Engineer: This site mixes glutamate-rich helices with strands bearing both greasy side chains and arginines, so a binder has to reconcile charge with packing. The target is an SCP domain-containing protein from Haemonchus placei, and the binder is a nanobody, numbered sequentially along its chain.

The target sequence: MYTNDLVWSDEWAKKALDWAKSPEYSENVDPDLVVAGRRLIDNASDKPVWKKILDVLEDQFDEAEAELESLPPGTVYGCSGYMGTRNTKDDYVTAVCLYEKQ

The starting nanobody: QVQLVESGGGLVQVGGSLRLSCVVSGSNFSKYEIGWYRQAPGKRREMVADIFPDGLTFYAGSVKGRFTISRDNAKKTSYLQMNNVKPEDTGVYYCRLVPGKKYWGQGTQVTVSS

This is the structural model for those sequences.
């Protein structure tokens, strides 16, 4: 690994989960960087939910590559995935990572 | 570098309509979530509406049924259509991209008068 030394934070992982569960939660946090995505669930895919969450994150990491590479060592972060549901037609997968410089 | 410019604010009478725009440059716009927020004097900034790359939308309860968020990927622009405005809709309106750094620019002022 030749990238930044990022530090996992259970606190930021909980904030990421809260963000993933409700877009309104974003008004209550002020992270230095957000990497997130949301996608309707493709029931034709046999992939398990955790893989669908990772696929969303991979796409969003590609879009945020420059910002991620610029994070200083010691930046804390947390990530979470959430499957939101109203019914099977409205199901979605959300993945959120939040980063906070120290 | 990604930049966002909000516009379309102004004075509007109660019950009137106004359309705000958020123009984005320096990004692959179609891959981004777009959020609209507002802040009235002396109050916390609050989420108003959110639209995802696949078109899924979310609204704060206070604006549901009156405001509509949309996006035009060809113009790299998000719109917030404000209908039947109320005095409590007064404030500075901001847009935000996700992914991205939290970055609050000047915004666009909306003032609702009776």
């Amino acid at each position: 690994m030749y990238t930044n030394d990022l530090v996992w934070s259970d606190e930021w992982a909980k904030k990421a989960l809260d963000w993933a569960k409700s877009p309104e939660y974003s008004e209550n946090v002020d992270p230095d960087l957000v990497v997130a995505g949301r996608r309707l669930i493709d029931n034709a895919s046999d992939k398990p939910v955790w893989k669908k969450i990772l696929d969303v994150l991979e796409d969003q990491f590609d879009e945020a590559e420059a910002e991620l590479e610029s994070l200083p060592p010691g930046t804390v972060y947390g990530c979470s995935g959430y499957m939101g549901t109203r019914n099977t037609k409205d199901d979605y997968v959300t993945a959120v990572c939040l980063y906070e410089k120290q | 570098q990604v930049q966002l410019v909000e516009s379309g604010g102004g004075l509007v009478q109660v019950g009137g309509s106004l359309r705000l725009s958020c123009v984005v440059s320096g990004s692959n716009f179609s891959k981004y979530e777009i959020g609209w927020y507002r802040q009235a004097p002396g109050k916390r900034r609050e989420m108003v509406a959110d639209i995802f790359p696949d078109g899924l939308t979310f609204y704060a309860g206070s604006v549901k049924g009156r405001f509509t968020i949309s996006r035009d990927n060809a113009k790299k622009t998000s719109y917030l259509q404000m209908n039947n405005v109320k005095p409590e809709d007064t404030g500075v309106y901001y847009c935000r991209l996700v992914p991205g750094k939290k970055y609050w620019g000047q915004g666009t002022q909306v003032t609702v008068s009776s």

Analyst: Every structure and every change in binding here is a computed prediction, unconfirmed by measurement. Each candidate is built on the incumbent, the best design so far, and compared with it.

Engineer: Start in the binder's CDR2, with aspartate 50 to glycine and aspartate 54 to lysine. Asp50 grazes target Pro23, and Asp54 hydrogen-bonds to target Leu40's backbone. Is affinity enhanced?

Analyst: No, it is predicted to diminish, and no reliable pose emerges. Lysine may suit the neighbourhood of the target's arginines poorly.

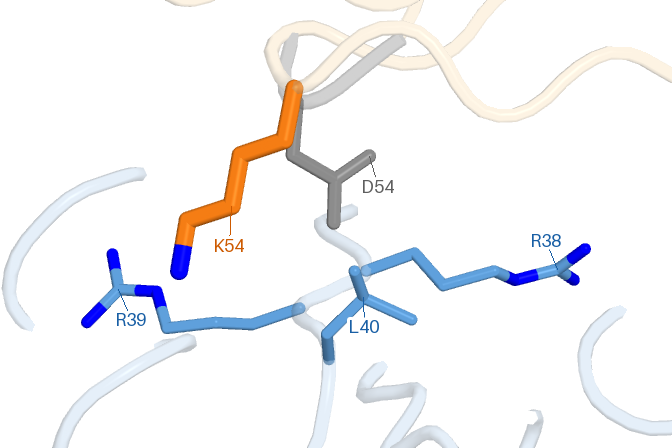
Aspartate 54 to lysine, laid onto the earlier pose near target Arg38, Arg39 and Leu40, with the old side chain gray, the new orange and target residues blue. Only one of the repeated predictions is pictured each time, with dashes for its possible hydrogen bonds; a bond that most other predictions lack is treated as absent in the text.

Engineer: Take leucine 56 to proline and valine 98 to threonine. Leu56 rests on target Arg38 and Tyr92, and Val98 in CDR3 on target Val34 and Ala36. A stronger binder or a weaker one?

Analyst: A weaker one, as modelled, with uncertain placement. Proline constrains the backbone and threonine adds polarity, so either could spoil packing.

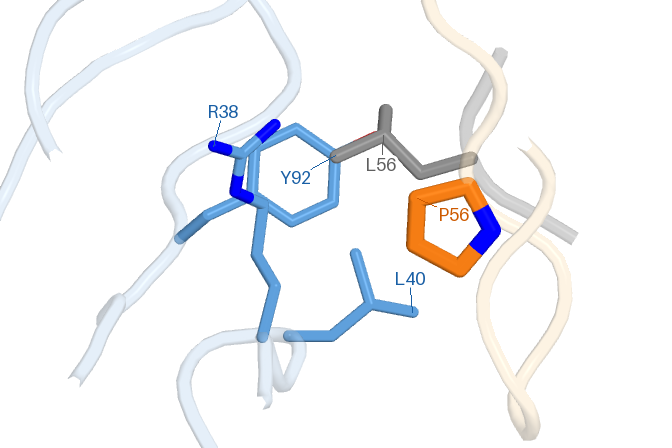
Leucine 56 to proline, with target Arg38, Leu40 and Tyr92.

Engineer: Consider phenylalanine 52 to tyrosine and arginine 96 to tryptophan. Phe52 lies against target Arg38, while Arg96 skims target Trp19, Pro31 and Val34. Do they strengthen or weaken binding?

Analyst: They are predicted to strengthen it, making this the incumbent. Tyr52 stays on Arg38, and Trp96 settles against Trp19 and Val34. Fuller packing may help, but neither swap is isolated.

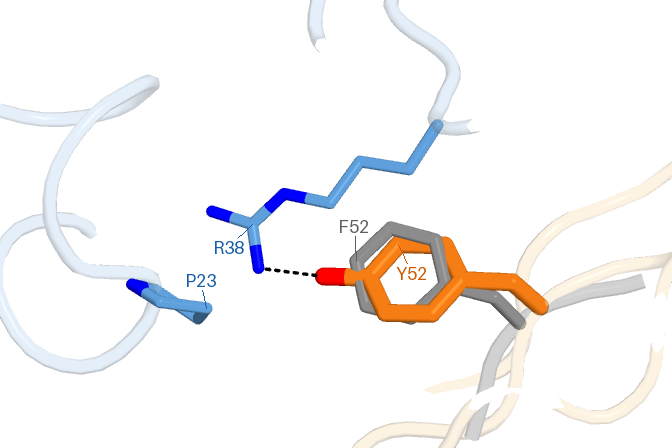
Phenylalanine 52 to tyrosine, with target Pro23 and Arg38.

Engineer: In CDR3, take proline 99 to tyrosine and glycine 100 to leucine. Pro99 touches target Val35, Glu63 and Ala64, and Gly100 bonds backbone to backbone with target Val34. Does binding get worse or better?

Analyst: Worse, the prediction says, without a dependable pose. Two larger side chains together may crowd the loop.

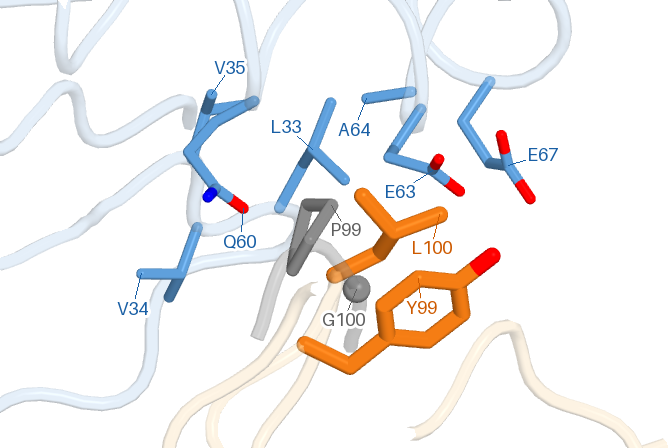
Proline 99 to tyrosine and glycine 100 to leucine, with target Val34, Val35, Glu63 and Ala64.

Engineer: Tyr52 and Leu56 both lean on target Arg38, and Leu56 also on target Tyr92. Assess whether tyrosine 52 to arginine with leucine 56 to methionine damages binding.

Analyst: It does; predicted binding suffers badly, and the pose is unresolved. Facing Arg38 with another positive charge is a plausible cause.

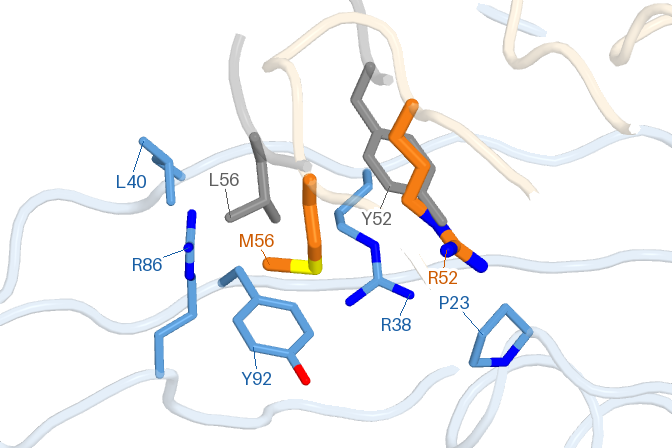
Tyrosine 52 to arginine and leucine 56 to methionine, with target Arg38, Leu40 and Tyr92.

Engineer: Is binding gained or reduced with proline 99 to alanine and lysine 101 to arginine? Pro99 still meets target Val35, Glu63 and Ala64, and Lys101 brushes target Asp32 and Leu33.

Analyst: Reduced, as computed, with no trustworthy pose. Alanine may give up proline's packing and rigidity without compensation.

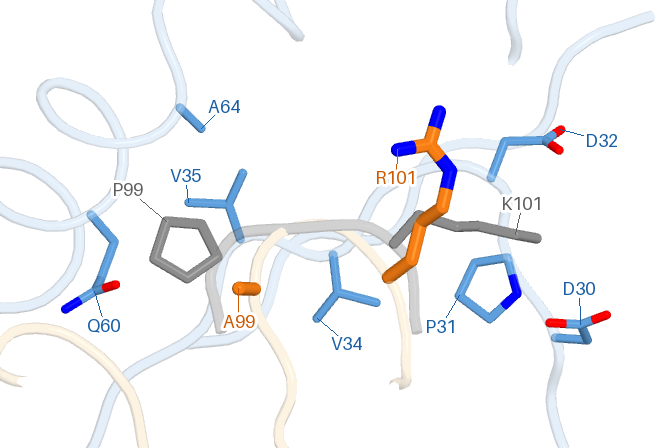
Proline 99 to alanine and lysine 101 to arginine, with target Asp32, Val35 and Ala64.

Engineer: Next come phenylalanine 58 to histidine, tyrosine 59 to phenylalanine and lysine 102 to glutamine. Phe58 covers target Pro23 and Glu24, Tyr59 has no lasting contact, and Lys102 bonds to target Ser26's backbone. Is affinity enhanced?

Analyst: No, expected affinity falls, and the placement is unclear. A more polar ring at 58 or the lost charge at 102 could be responsible.

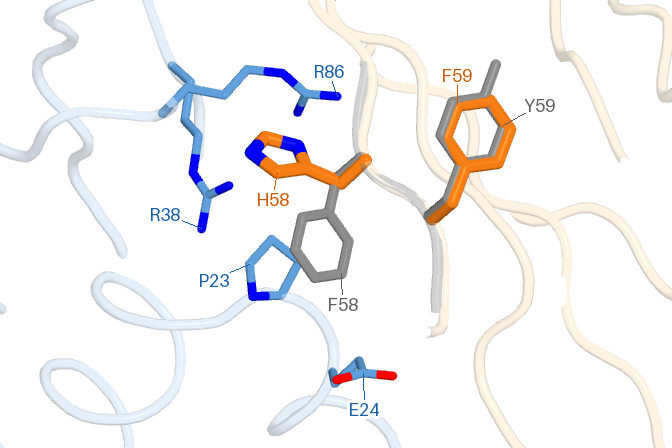
Phenylalanine 58 to histidine and tyrosine 59 to phenylalanine, laid onto the earlier pose near target Pro23, Glu24, Arg38 and Arg86.

Engineer: From those same contacts, take phenylalanine 58 to tryptophan, lysine 101 to glutamine and lysine 102 to arginine. Stronger or weaker?

Analyst: Neither; predicted binding is about equivalent, so the incumbent stays. Trp58 keeps target Pro23 and Glu24, Gln101 reaches target Glu67, and Arg102 keeps the Ser26 bond while adding target Pro31 and Asp32. The extra contacts bring no evident benefit.

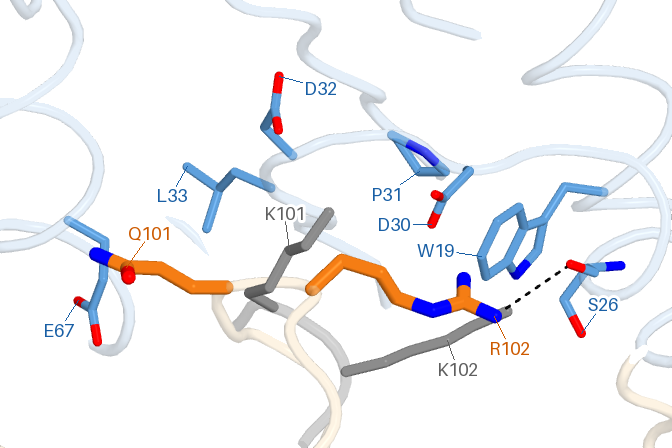
Lysine 102 to arginine and lysine 101 to glutamine, with target Ser26, Pro31, Asp32 and Glu67.

Engineer: Take tyrosine 32 to histidine in CDR1, with tryptophan 96 to arginine. Tyr32 contacts target Glu63, and Trp96 target Trp19 and Val34. Is binding strengthened or weakened?

Analyst: It is predicted to strengthen, and both swaps carry forward. His32 keeps Glu63, while the restored Arg96 only grazes the target. Binder Lys101 and Trp104 gain hydrogen bonds to target Ser70 and Asp30 respectively, but binder Asp54 loses its own. These contacts offer no clear explanation.

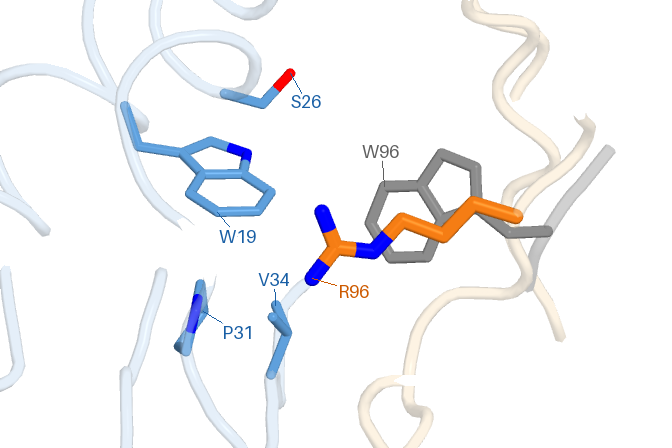
Tryptophan 96 to arginine, with target Trp19, Ser26, Pro31 and Val34.

Engineer: Now combine proline 99 to alanine, glycine 100 to phenylalanine and lysine 101 to arginine. Pro99 touches target Val35, Gln60, Glu63 and Ala64; Gly100 pairs with target Val34's backbone; Lys101 meets target Glu67 and Ser70. Worse or better?

Analyst: Better, by prediction, and this becomes the incumbent. The pose shifts, and Phe100 keeps the backbone bond while spreading over Glu63, Ala64 and Glu67. Ala99 and Arg101 make little contact. That pair fared worse without Phe100, suggesting the ring takes over packing against the helix, though the earlier background differed.

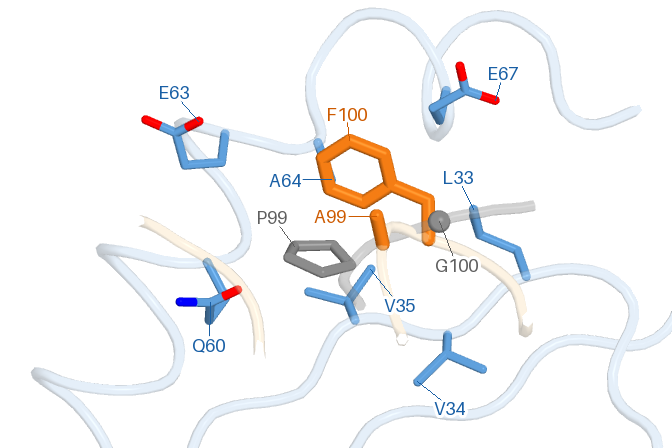
Glycine 100 to phenylalanine and proline 99 to alanine, with target Val34, Glu63, Ala64 and Glu67.

Engineer: Assess whether aspartate 50 to glutamate, arginine 96 to glycine and arginine 101 to lysine damage binding. Asp50 sits on target Pro23, Arg96 now hydrogen-bonds to target Ser26 and salt-bridges target Glu27, and Arg101 skims target Asp32 and Val34.

Analyst: They do; modelled binding drops sharply. Glu50 keeps Pro23 and Lys101 remains marginal, but Gly96 holds nothing. Losing Arg96's polar bonds probably matters, even though binder Arg45 picks up Glu27.

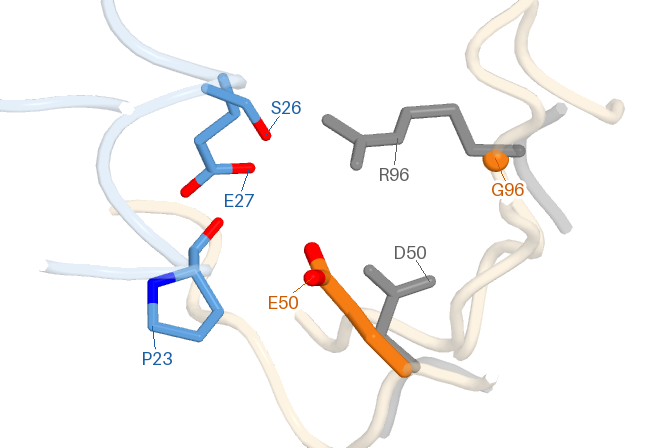
Aspartate 50 to glutamate and arginine 96 to glycine, with target Pro23, Ser26 and Glu27.

Engineer: What about tyrosine 52 to phenylalanine and lysine 102 to glutamate? Tyr52 now also hydrogen-bonds to target Arg38. Lys102 lies on target Trp19, bonds to the Ser26 and Val29 backbones, and salt-bridges Glu27. Gained or reduced?

Analyst: Greatly reduced in the prediction, with no settled pose. Glu102 would likely repel Glu27, and Phe52 lacks a hydroxyl to offer Arg38.

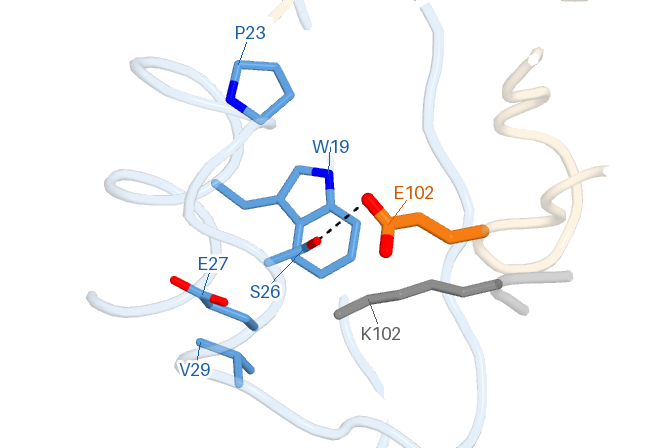
Lysine 102 to glutamate, with target Trp19, Ser26, Glu27 and Val29.

Engineer: Pair tyrosine 52 to phenylalanine with leucine 56 to arginine instead. Both old residues contact target Arg38, and Leu56 also target Leu40 and Tyr92. Is affinity enhanced?

Analyst: No, computed affinity is much diminished. In a shifted pose, Phe52 packs along target Arg38, Arg39 and Leu40 without the hydrogen bond, and Arg56 retains only Leu40. Both that bond and leucine's nonpolar fit may be missed.

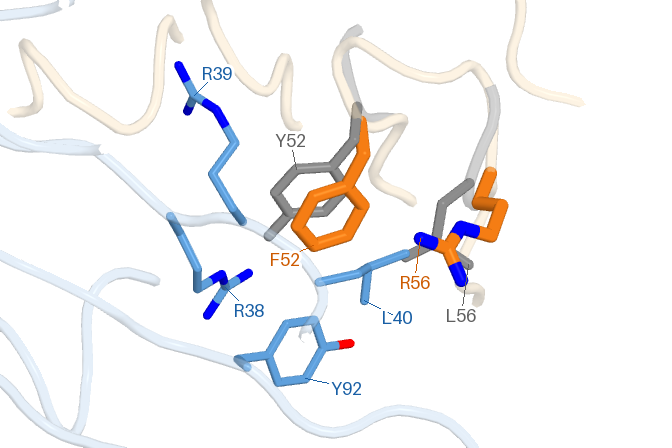
Leucine 56 to arginine and tyrosine 52 to phenylalanine, with the old binder laid onto the new pose beside target Arg38, Leu40 and Tyr92.

Engineer: Take asparagine 28 to aspartate and lysine 102 to glutamine. Asn28 in CDR1 hydrogen-bonds to target Glu63, and Lys102 holds the region around target Glu27. Stronger or weaker?

Analyst: Weaker, as predicted. Asp28 loses contact, and Gln102 keeps only target Trp19 and Val29. Binder Arg96 loses its Glu27 bridge too. Both swaps make the binder more negative opposite acidic residues, a likely handicap.

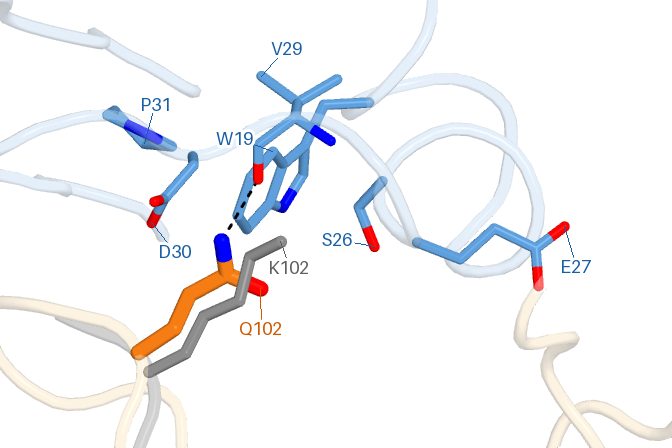
Lysine 102 to glutamine, with target Trp19, Ser26, Glu27 and Val29.

Engineer: Consider leucine 56 to lysine, phenylalanine 58 to tryptophan and phenylalanine 100 to leucine. Leu56 and Phe58 share target Arg38 and Tyr92, while Phe100 covers target Glu63, Ala64 and Glu67. Do these strengthen or weaken binding?

Analyst: They are predicted to weaken it severely, leaving the pose undetermined. Trp58 appeared in a neutral candidate, so suspicion leans toward the charge at 56 or the lost ring at 100.

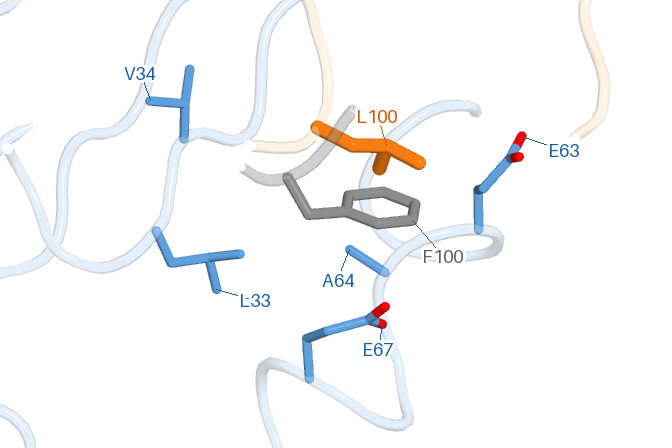
Phenylalanine 100 to leucine, with target Val34, Glu63, Ala64 and Glu67.

Engineer: Take aspartate 50 to tyrosine and phenylalanine 58 to aspartate. Both old residues touch target Pro23, and Phe58 also target Arg38, Arg86 and Tyr92. Worse or better?

Analyst: Much worse, in the model. Tyr50 stays on Pro23, and Asp58 trades its packing for a salt bridge with Arg86. Binder Asn28 and Asp54 lose their hydrogen bonds. The bridge seems poor compensation for a well-surrounded ring.

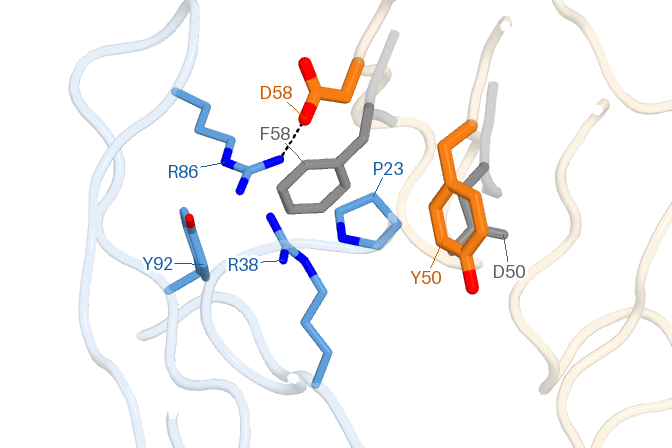
Phenylalanine 58 to aspartate and aspartate 50 to tyrosine, with target Pro23, Arg38, Arg86 and Tyr92.

Engineer: Assess whether asparagine 28 to aspartate with aspartate 54 to tyrosine damages binding. Asn28 bonds to target Glu63, while Asp54 touches target Arg39 and Leu40 and bonds to the latter's backbone.

Analyst: It does; expected binding suffers. Asp28 puts a like charge beside Glu63, and Tyr54 keeps only Arg39. Repulsion and the missing backbone bond could both contribute.

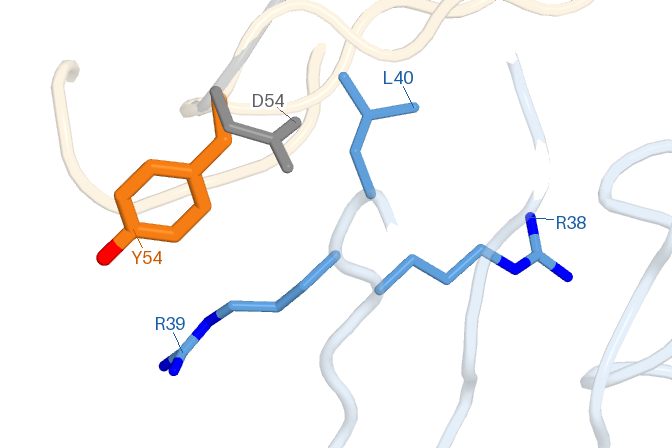
Aspartate 54 to tyrosine, with target Arg38, Arg39 and Leu40.

Engineer: Which design comes out best?

Analyst: The incumbent carrying His32, Tyr52, Ala99, Phe100 and Arg101. It is predicted to bind far better than the start, with moderate confidence in its interface.

Its sequence: QVQLVESGGGLVQVGGSLRLSCVVSGSNFSKHEIGWYRQAPGKRREMVADIYPDGLTFYAGSVKGRFTISRDNAKKTSYLQMNNVKPEDTGVYYCRLVAFRKYWGQGTQVTVSS

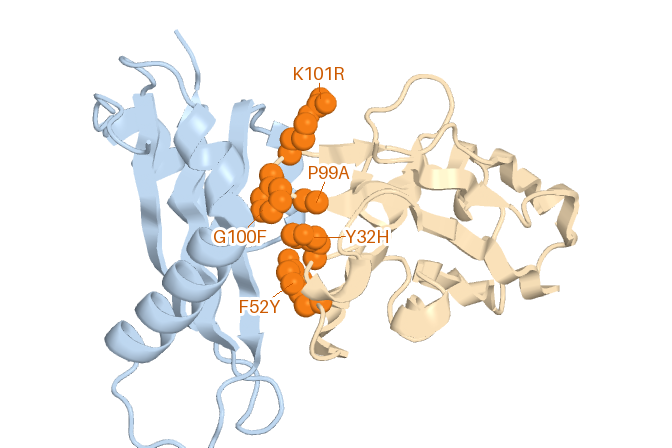
The final complex, with the target pale blue, the binder pale orange and side chains that differ from the start as orange spheres.

Engineer: What does this target want from a binder?

Analyst: The predictions favor positive side chains at binder positions 96 and 102 beside target Glu27, and neutral Asn28 opposite target Glu63. Around target Arg38, Leu40 and Tyr92, they favor hydrogen-bonding Tyr52 and Asp54 alongside nonpolar Leu56 and aromatic Phe58. In CDR3, they favor Val98 against target Val34, and Phe100 pairing with that strand's backbone while its ring covers the neighbouring helix.

They disfavor acids at 28 or 102, positive charges at 52, 54 or 56, and trading the ring at 58 for a salt bridge. Because every candidate combines swaps, each single-position preference remains an inference.